The target was a ribosomal subunit interface protein from the Bacteroidota/Chlorobiota group, possibly a single domain of it: MTTEVTFRHFDAKKHPTLHDMALESADKFTQYHSTILSTHVEFTNEPEEKVVEFRVNANGKVVVASDNTDDFKKSLAGAEDKMIRQLKKLKTKTNNHDHERFAPETDKPEF

The starting binder was a 122-residue nanobody (VHH): QVQLVESGGGSVQAGGSLRLSCAASGSTFIPLYMGWYRQAPGKQRELVAAIYGDGSTKYADFVKGRFTISRDNAKNTVYLQMNSLKPEDTAVYYCKARVVILVPGGGNYPYWGQGTQVTVSS

Predicted complex (target, then binder):
Amino acid sequence: MTTEVTFRHFDAKKHPTLHDMALESADKFTQYHSTILSTHVEFTNEPEEKVVEFRVNANGKVVVASDNTDDFKKSLAGAEDKMIRQLKKLKTKTNNHDHERFAPETDKPEF
Amino acid sequence: QVQLVESGGGSVQAGGSLRLSCAASGSTFIPLYMGWYRQAPGKQRELVAAIYGDGSTKYADFVKGRFTISRDNAKNTVYLQMNSLKPEDTAVYYCKARVVILVPGGGNYPYWGQGTQVTVSS
């Protein structure tokens, strides 16, 4: 599993705990799916919001989740919860359908 | 490129209702979330409501219970049902989407509509 953490519109050195917290979140995702190939975490600093995005490759299926609040740690926690929810949903569908089912019409990304 | 087109704004008396719509179009469109911000004269733009990819929703404290955000994934459209409107809700309402761009090294980027005026009279 490969985890990449990126920061946009701000200096990552000023927020060393965010990087470590992102790595901890990525490790948690492996508890909810047996085959996590990669995780990308992006922190984006915008005037009206602090955005955290997770992009997870679960055995070839890319799952994305995010949150946006006034605080990066709060956004990270919210995005983590949403990703865990999506991974649980993906695992349940895989177990129920046995191999094929992520057809776009029935499993389109939760927008 | 993603384009957002708002509709449904207008004038209404206090206690009335309006339904805002925002249709999204573009070549590649995977939204992390879509939602609504508003800006009253002399104030900063503020979040009203958002709906995320997993179906979860978020509301600003001032609008919970009165407004409902929903979506139609087949049409790439989000709605804001606004009930029990107050004069304090008078603002320009902007649709916002934050989308994933499907390119190597791509990220996520905000897109804004042009805004639709909502006016609530006493």

Residues are numbered sequentially along each chain, without an antibody numbering scheme. All structures and binding changes described here were computed from modelled interfaces, and none was measured.

The site lay on a strand surface of the target, where Glu42, Glu46, Glu49, Glu53 and the loop residue Glu48 supplied negative charge alongside Arg8, Arg55, Val51, Val64, Ser66 and Asn68. The starting nanobody met it with all three CDR loops and some framework, and also reached the target's C-terminal Phe111. Each variant was made from, and compared with, the best design so far, termed the incumbent.

## Variant 1

Tyr52→Trp in CDR2 ranked worse than the starting design. The tyrosine had hydrogen-bonded to target Asp67 and Asn68 and rested against Lys82. Tryptophan kept the latter contacts but lost the bond to Asp67, and the binder's packing on target Phe111 and Glu48 also diminished. The larger ring, lacking a hydroxyl, probably fitted this polar patch less well.

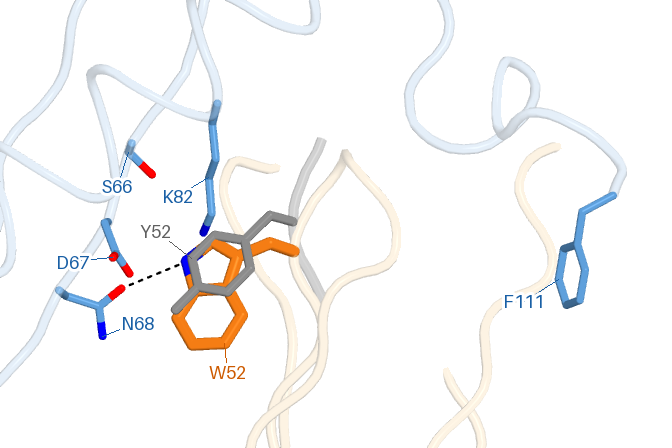
Tyr52→Trp near target Asp67, Asn68 and Lys82, with the old side chain gray, the new one orange and target residues blue. Only one of the repeated predictions is pictured each time, with dashes for its possible hydrogen bonds; the text follows the consensus of the predictions, so the two can differ.

## Variant 2

Pro31→Leu and Tyr33→Trp in CDR1, with Gly106→Tyr in CDR3, ranked far worse, and the binder could not be placed reliably. Pro31 had lain against target Phe111, Tyr33 had hydrogen-bonded to Glu49 and contacted Asn68, and Gly106 had grazed Arg55. Every substitution added bulk, so crowding was a plausible cause, though none was isolated.

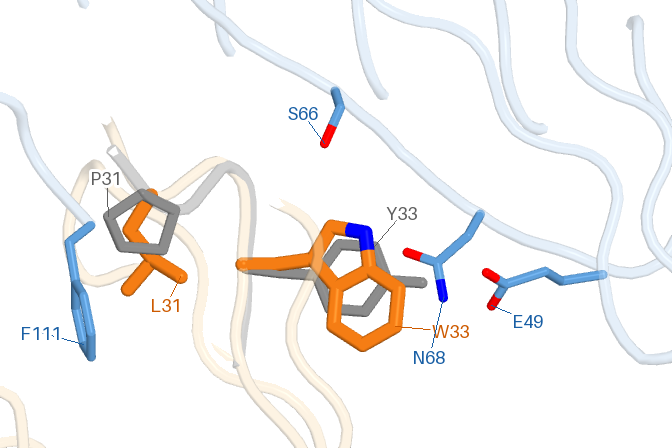
Tyr33→Trp and Pro31→Leu laid onto the earlier pose, near target Glu49, Asn68 and Phe111.

## Variant 3

Ile30→Trp in CDR1, with Tyr52→Ser and Gly53→Gln in CDR2, was predicted to weaken binding. Ser52 lost the tyrosine's hydrogen bonds to target Asp67 and Asn68, and Gln53, like the glycine, made only marginal contact. The pose shifted: Trp30 gained packing on target Lys108 and binder Gly107 a backbone hydrogen bond to Arg55, while CDR1 lost packing on Val64 and Phe111. The gains apparently did not cover the losses.

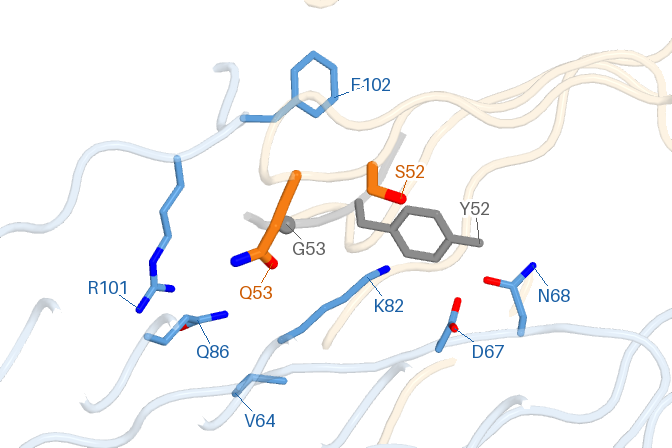
Tyr52→Ser and Gly53→Gln near target Asp67, Asn68, Lys82 and Gln86.

## Variant 4

Val100→Lys in CDR3 ranked far worse and left the docking uncertain. The valine had only brushed target Glu53, Arg55 and Val64, which hardly explained so large an effect. A long cationic side chain may have been repelled by Arg55 or disturbed the loop's shape.

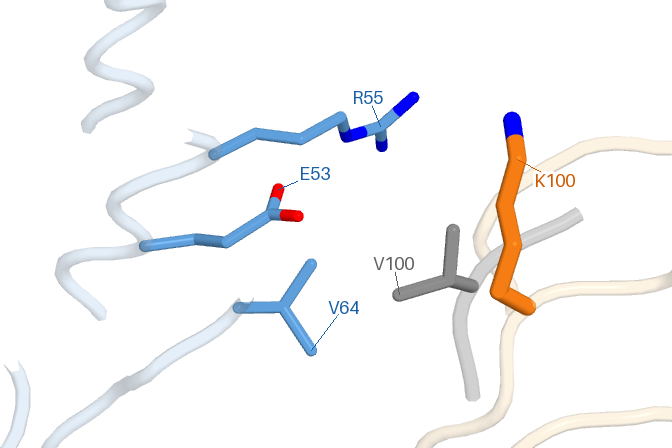
Val100→Lys laid onto the earlier pose, near target Glu53, Arg55 and Val64.

## Variant 5

Ile51→Val in CDR2, with Arg98→His and Pro110→Met in CDR3, ranked worse, and no dependable complex emerged. Ile51 and Pro110 had been peripheral, whereas Arg98 had formed salt bridges with target Glu46 and Glu49 and lain against Val51. Histidine, shorter and mostly neutral, was the likeliest liability.

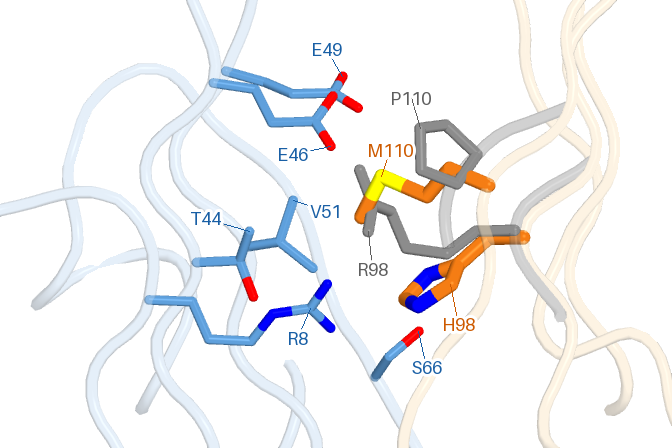
Arg98→His and Pro110→Met near target Arg8, Glu46, Glu49 and Val51.

## Variant 6

On its own, Arg98→Met was predicted to weaken binding, again with an unresolved pose. Methionine preserves a long, flexible side chain and removes the like-charge approach to target Arg8, but cannot form salt bridges. Pairing with target Glu46 and Glu49 therefore appeared to outweigh that repulsion.

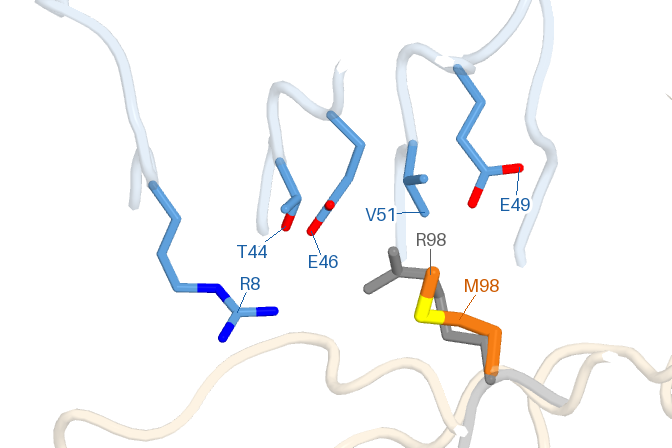
Arg98→Met laid onto the earlier pose, near target Arg8, Glu46, Glu49 and Val51.

## Variant 7

Lys58→Ser in CDR2 ranked far worse, and the model no longer settled on a binding mode. The lysine had formed a salt bridge with target Asp67 and a hydrogen bond to the Asn68 backbone. Serine has neither the charge nor the reach, suggesting that these contacts anchored the starting pose.

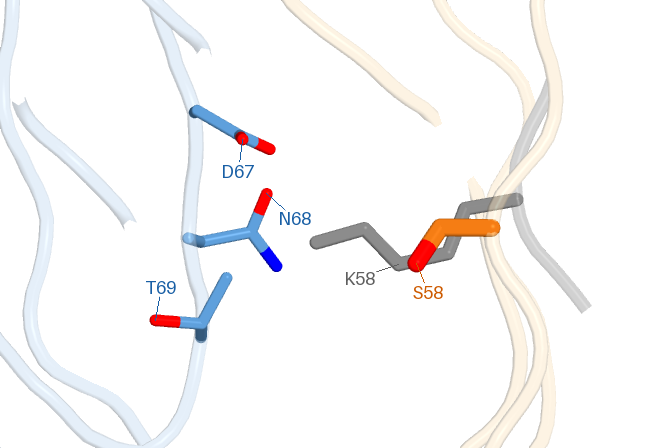
Lys58→Ser near target Asp67, Asn68 and Thr69.

## Variant 8

Combining Tyr33→Pro, Tyr52→Gln and Lys58→Arg across CDR1 and CDR2 gave a design that ranked far worse and lacked a reliable placement. The original residues had all contacted target Asn68, besides bonding to Glu49 or Asp67. Arginine conserved the charge at position 58, but both aromatic rings were gone and proline may have distorted the backbone.

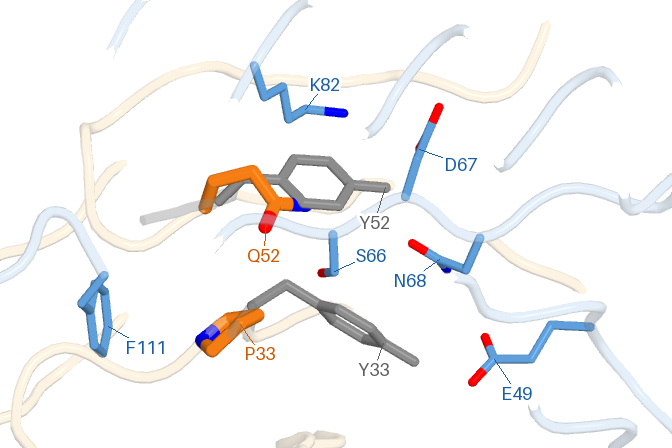
Tyr52→Gln and Tyr33→Pro laid onto the earlier pose, near target Glu49, Asp67 and Asn68.

## Variant 9

Leu32→Ser in CDR1, with Gly53→Ser and Ser56→Asp in CDR2, ranked worse, with the interface left undefined. Leu32 had nestled against target Glu53, Val64 and Ser66, while the other positions had made only glancing contacts. Loss of the leucine's nonpolar bulk was a reasonable, untested explanation.

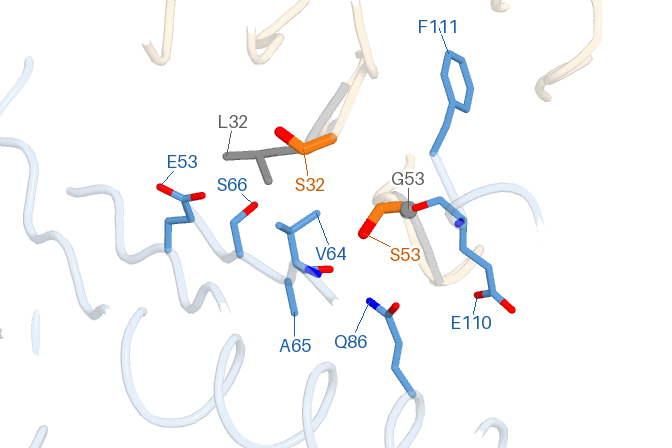
Leu32→Ser and Gly53→Ser laid onto the earlier pose, near target Glu53, Val64, Ser66 and Glu110.

## Variant 10

Pro31→Ile in CDR1 ranked better and became the incumbent. Isoleucine packed against target Phe111, as proline had, and the contact changes lay elsewhere. Framework Arg45 gained packing and a salt bridge with target Glu48, and framework Tyr37 gained packing on Glu49. Binder Lys96 and Arg98 lost their salt bridges to Glu48 and Glu49, respectively. Removing proline's backbone constraint may have let the binder settle differently, but the local contacts did not explain the gain.

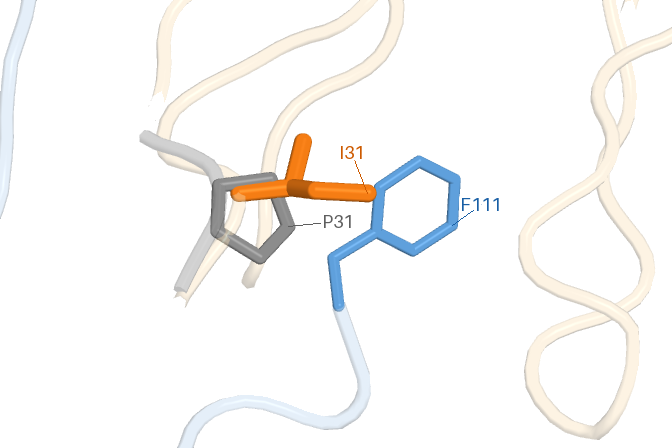
Pro31→Ile beside target Phe111.

## Variant 11

Ile30→Thr and Tyr33→Phe in CDR1, with Asp54→Ser in CDR2, were together predicted to strengthen binding and were carried forward. Position 30 lost its faint contacts and position 54 its salt bridge to target Arg85. Position 33 exchanged a hydrogen bond to target Glu49 for packing against Glu48 and Glu49, whose aliphatic stems can support an aromatic ring.

The pose shifted as well. Binder Leu32 left target Glu53 and Val64 and gained Asn68, framework Leu47 met Glu48, and Tyr52 hydrogen-bonded to the Glu48 backbone, while Tyr37 lost its bond to Glu49. The benefit probably came from this reseating around Glu48 and could not be assigned to one substitution.

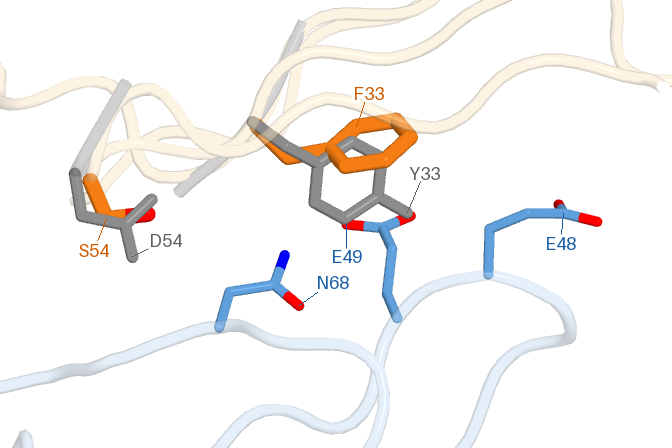
Tyr33→Phe and Asp54→Ser with the old binder laid onto the new pose, showing target Glu48, Glu49 and Asn68.

## Variant 12

The CDR3 substitutions Arg98→Tyr, Pro104→Glu and Gly105→Asn ranked far worse than the new incumbent, and the pose became indeterminate. Pro104 and Gly105 had made little or no contact, but Arg98 had bridged target Glu46 and Glu49 in the shifted pose. Losing its charge while adding an acid plausibly disfavored this glutamate-rich surface.

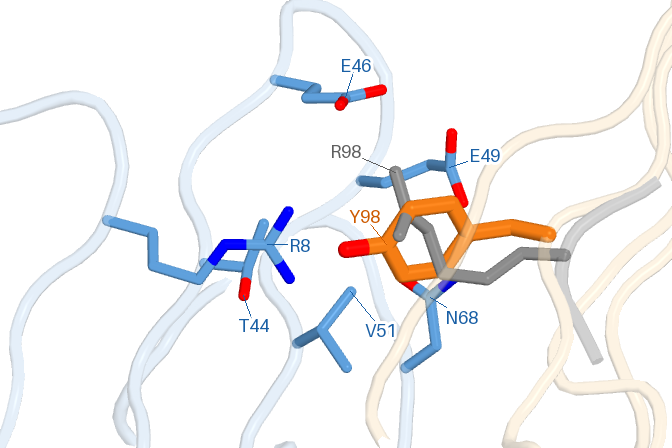
Arg98→Tyr laid onto the earlier pose, near target Arg8, Glu46, Glu49 and Val51.

## Variant 13

Tyr52→Phe in CDR2, with Lys96→Arg and Arg98→Lys in CDR3, ranked far worse and yielded no trustworthy docking. Tyr52 had bonded to the target's Glu48 backbone and lain against Asn68 and Thr69, and both basic residues had paired with Glu46 and Glu49. Since charge and aromaticity were conserved, the tyrosine hydroxyl, the salt-bridge geometry or both appeared to matter.

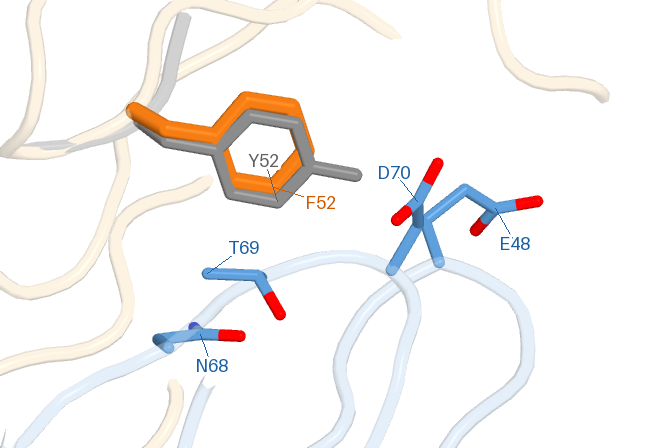
Tyr52→Phe laid onto the earlier pose, near target Glu48, Asn68 and Thr69.

## Variant 14

Thr28→Ser in CDR1, with Val103→Ser and Pro110→Ala in CDR3, ranked better and replaced the incumbent. None of the original residues had held a steady contact, and only Ser103 acquired one, a backbone hydrogen bond with target Arg55. Binder Ile101 also gained a backbone bond with Arg55, and Asn108 gained hydrogen bonds with target Arg8. The prominence of backbone bonds suggested a better-seated CDR3, although no substitution was tested separately.

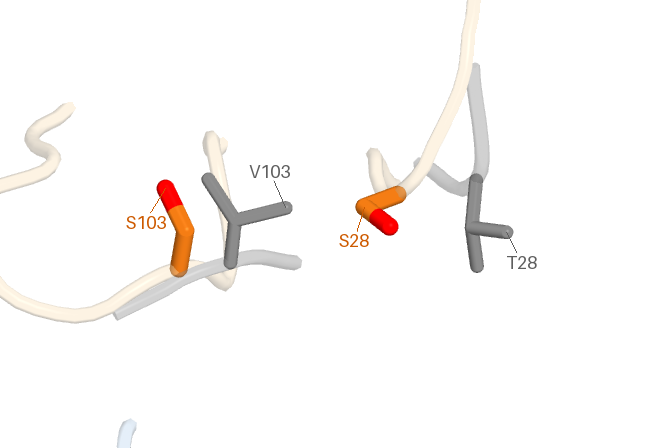
Val103→Ser and Thr28→Ser, with no target residue close enough to be drawn.

## Variant 15

Phe33→Leu in CDR1, with Ser103→Arg and Gly107→Gln in CDR3, was predicted to weaken binding greatly, and the complex was poorly defined. Phe33 had covered target Glu48 and Glu49, Ser103 had bonded to Arg55, and Gly107 had skirted Glu53 and Arg55. Loss of the ring, or added charge and bulk near Arg55, could each have contributed.

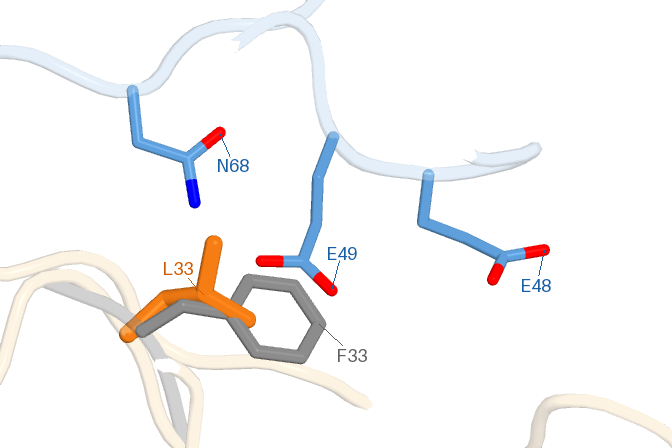
Phe33→Leu laid onto the earlier pose, near target Glu48, Glu49 and Asn68.

## Variant 16

Lys96→Arg, Gly107→Asn and Asn108→Glu, all in CDR3, ranked far worse, with no secure placement. Lys96 had paired with target Glu46 and Glu49, and Asn108, next to the lightly engaged Gly107, had hydrogen-bonded to Arg8, Glu42 and Glu53. An amide both donates and accepts hydrogen bonds, which suits such mixed charges. Glutamate would probably be repelled by the acidic partners.

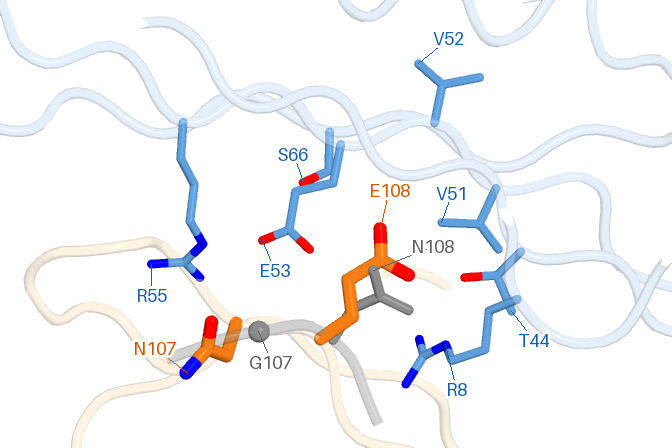
Asn108→Glu and Gly107→Asn laid onto the earlier pose, near target Arg8, Glu53 and Arg55.

## Variant 17

With Leu32→Val, Tyr52→Ala and Gly106→Asp, one in each CDR, the design ranked far worse and its orientation was uncertain. Leu32 and Tyr52 had together covered target Ser66, Asn68 and Thr69, and shortening them likely eroded that packing and the tyrosine's bond to Glu48. Gly106 had made a backbone bond with target Arg55, possibly in a conformation less accessible to aspartate.

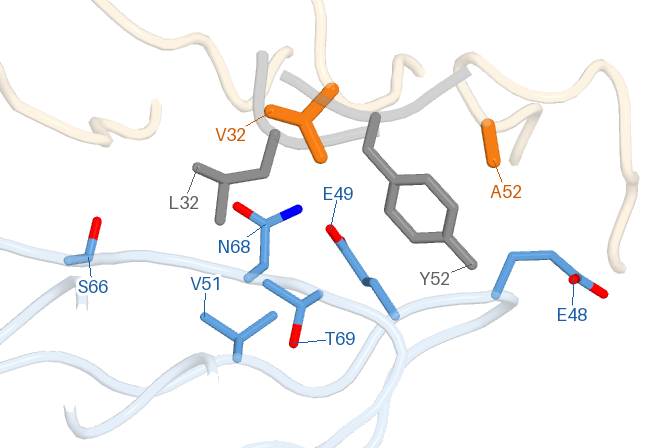
Leu32→Val and Tyr52→Ala near target Glu48, Ser66, Asn68 and Thr69.

## Variant 18

Leu32→Phe and Phe33→Leu in CDR1, with Tyr109→Phe in CDR3, ranked far worse and could not be docked with confidence. Tyr109 had only grazed target Arg8. The CDR1 swap kept the overall hydrophobicity, hinting that shape mattered, with leucine against target Ser66 and Asn68 and the ring over Glu48 and Glu49.

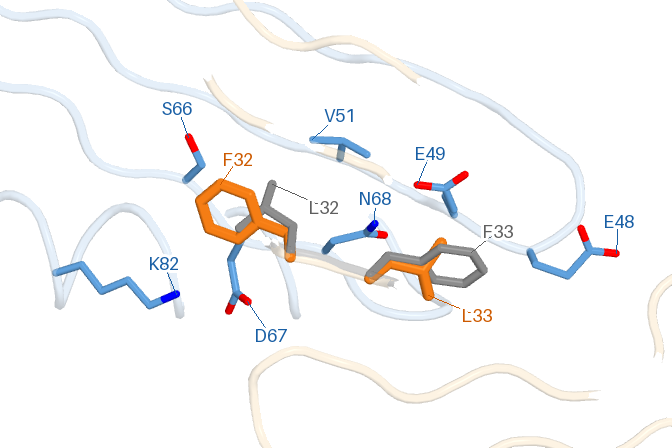
Leu32→Phe and Phe33→Leu laid onto the earlier pose, near target Glu48, Glu49, Ser66 and Asn68.

## Variant 19

Leu32→Asp, Tyr52→Arg and Ile101→Val, spanning the CDRs, were predicted to weaken binding substantially and left the pose in doubt. Charged groups replaced the residues that had packed around target Asn68, where burying them would probably be costly. Ile101 had bonded to target Arg55 through the backbone, which valine could in principle preserve.

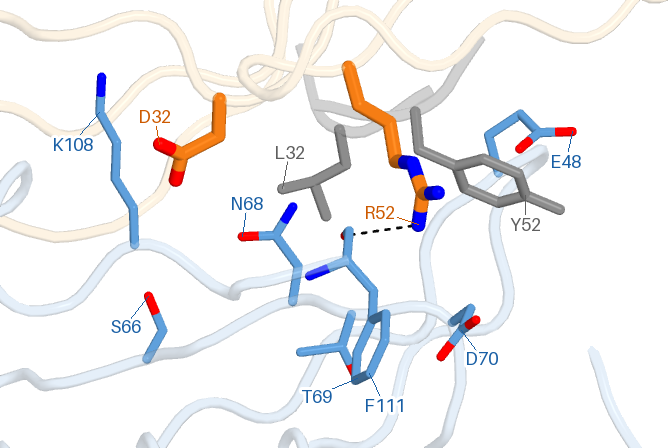
Tyr52→Arg and Leu32→Asp near target Glu48, Ser66, Asn68 and Thr69.

## Final design and interface preferences

The best design overall was variant 14: QVQLVESGGGSVQAGGSLRLSCAASGSSFTILFMGWYRQAPGKQRELVAAIYGSGSTKYADFVKGRFTISRDNAKNTVYLQMNSLKPEDTAVYYCKARVVILSPGGGNYAYWGQGTQVTVSS

It carried Thr28→Ser, Ile30→Thr, Pro31→Ile, Tyr33→Phe, Asp54→Ser, Val103→Ser and Pro110→Ala. It ranked far better than the start, and its interface was predicted with confidence.

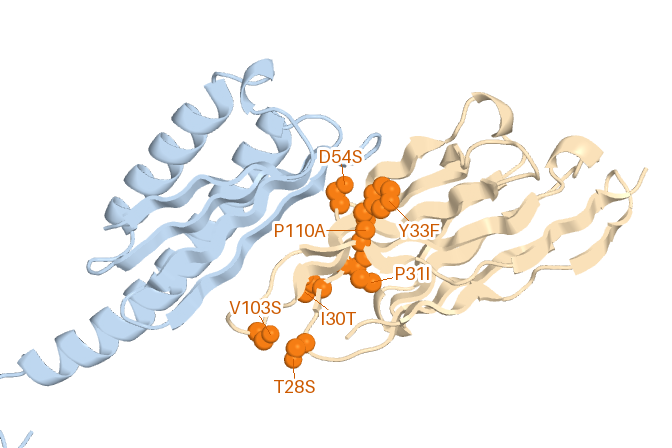
The whole final complex, with the target pale blue, the binder pale orange and side chains that differ from the start as orange spheres.

The predictions favored Lys96 and Arg98 on the binder as cationic partners for target Glu46 and Glu49. They also favored close packing by uncharged side chains: Phe33, Tyr37 and Leu47 around target Glu48, Leu32 against Ser66 and Asn68, and Tyr52 lying on Asn68 and Thr69 while bonding to the Glu48 backbone. In CDR3, they favored a neutral amide at position 108 among target Arg8, Glu42 and Glu53, and a loop shape that allowed backbone bonds between positions 101, 103 and 106 and target Arg55.

The clearest changes to avoid, each tested alone in the starting pose, were methionine at binder position 98, lysine at 100, tryptophan at 52 and serine at 58, although Lys58 was not among the final contacts. Combined substitutions argued more tentatively against resizing or charging Leu32, removing the ring at 33, exchanging the basic residues at 96 and 98, placing an acid at 108 or replacing the glycines at 106 and 107. The predicted gains came from modest changes that preserved the central side chains and apparently let them seat better.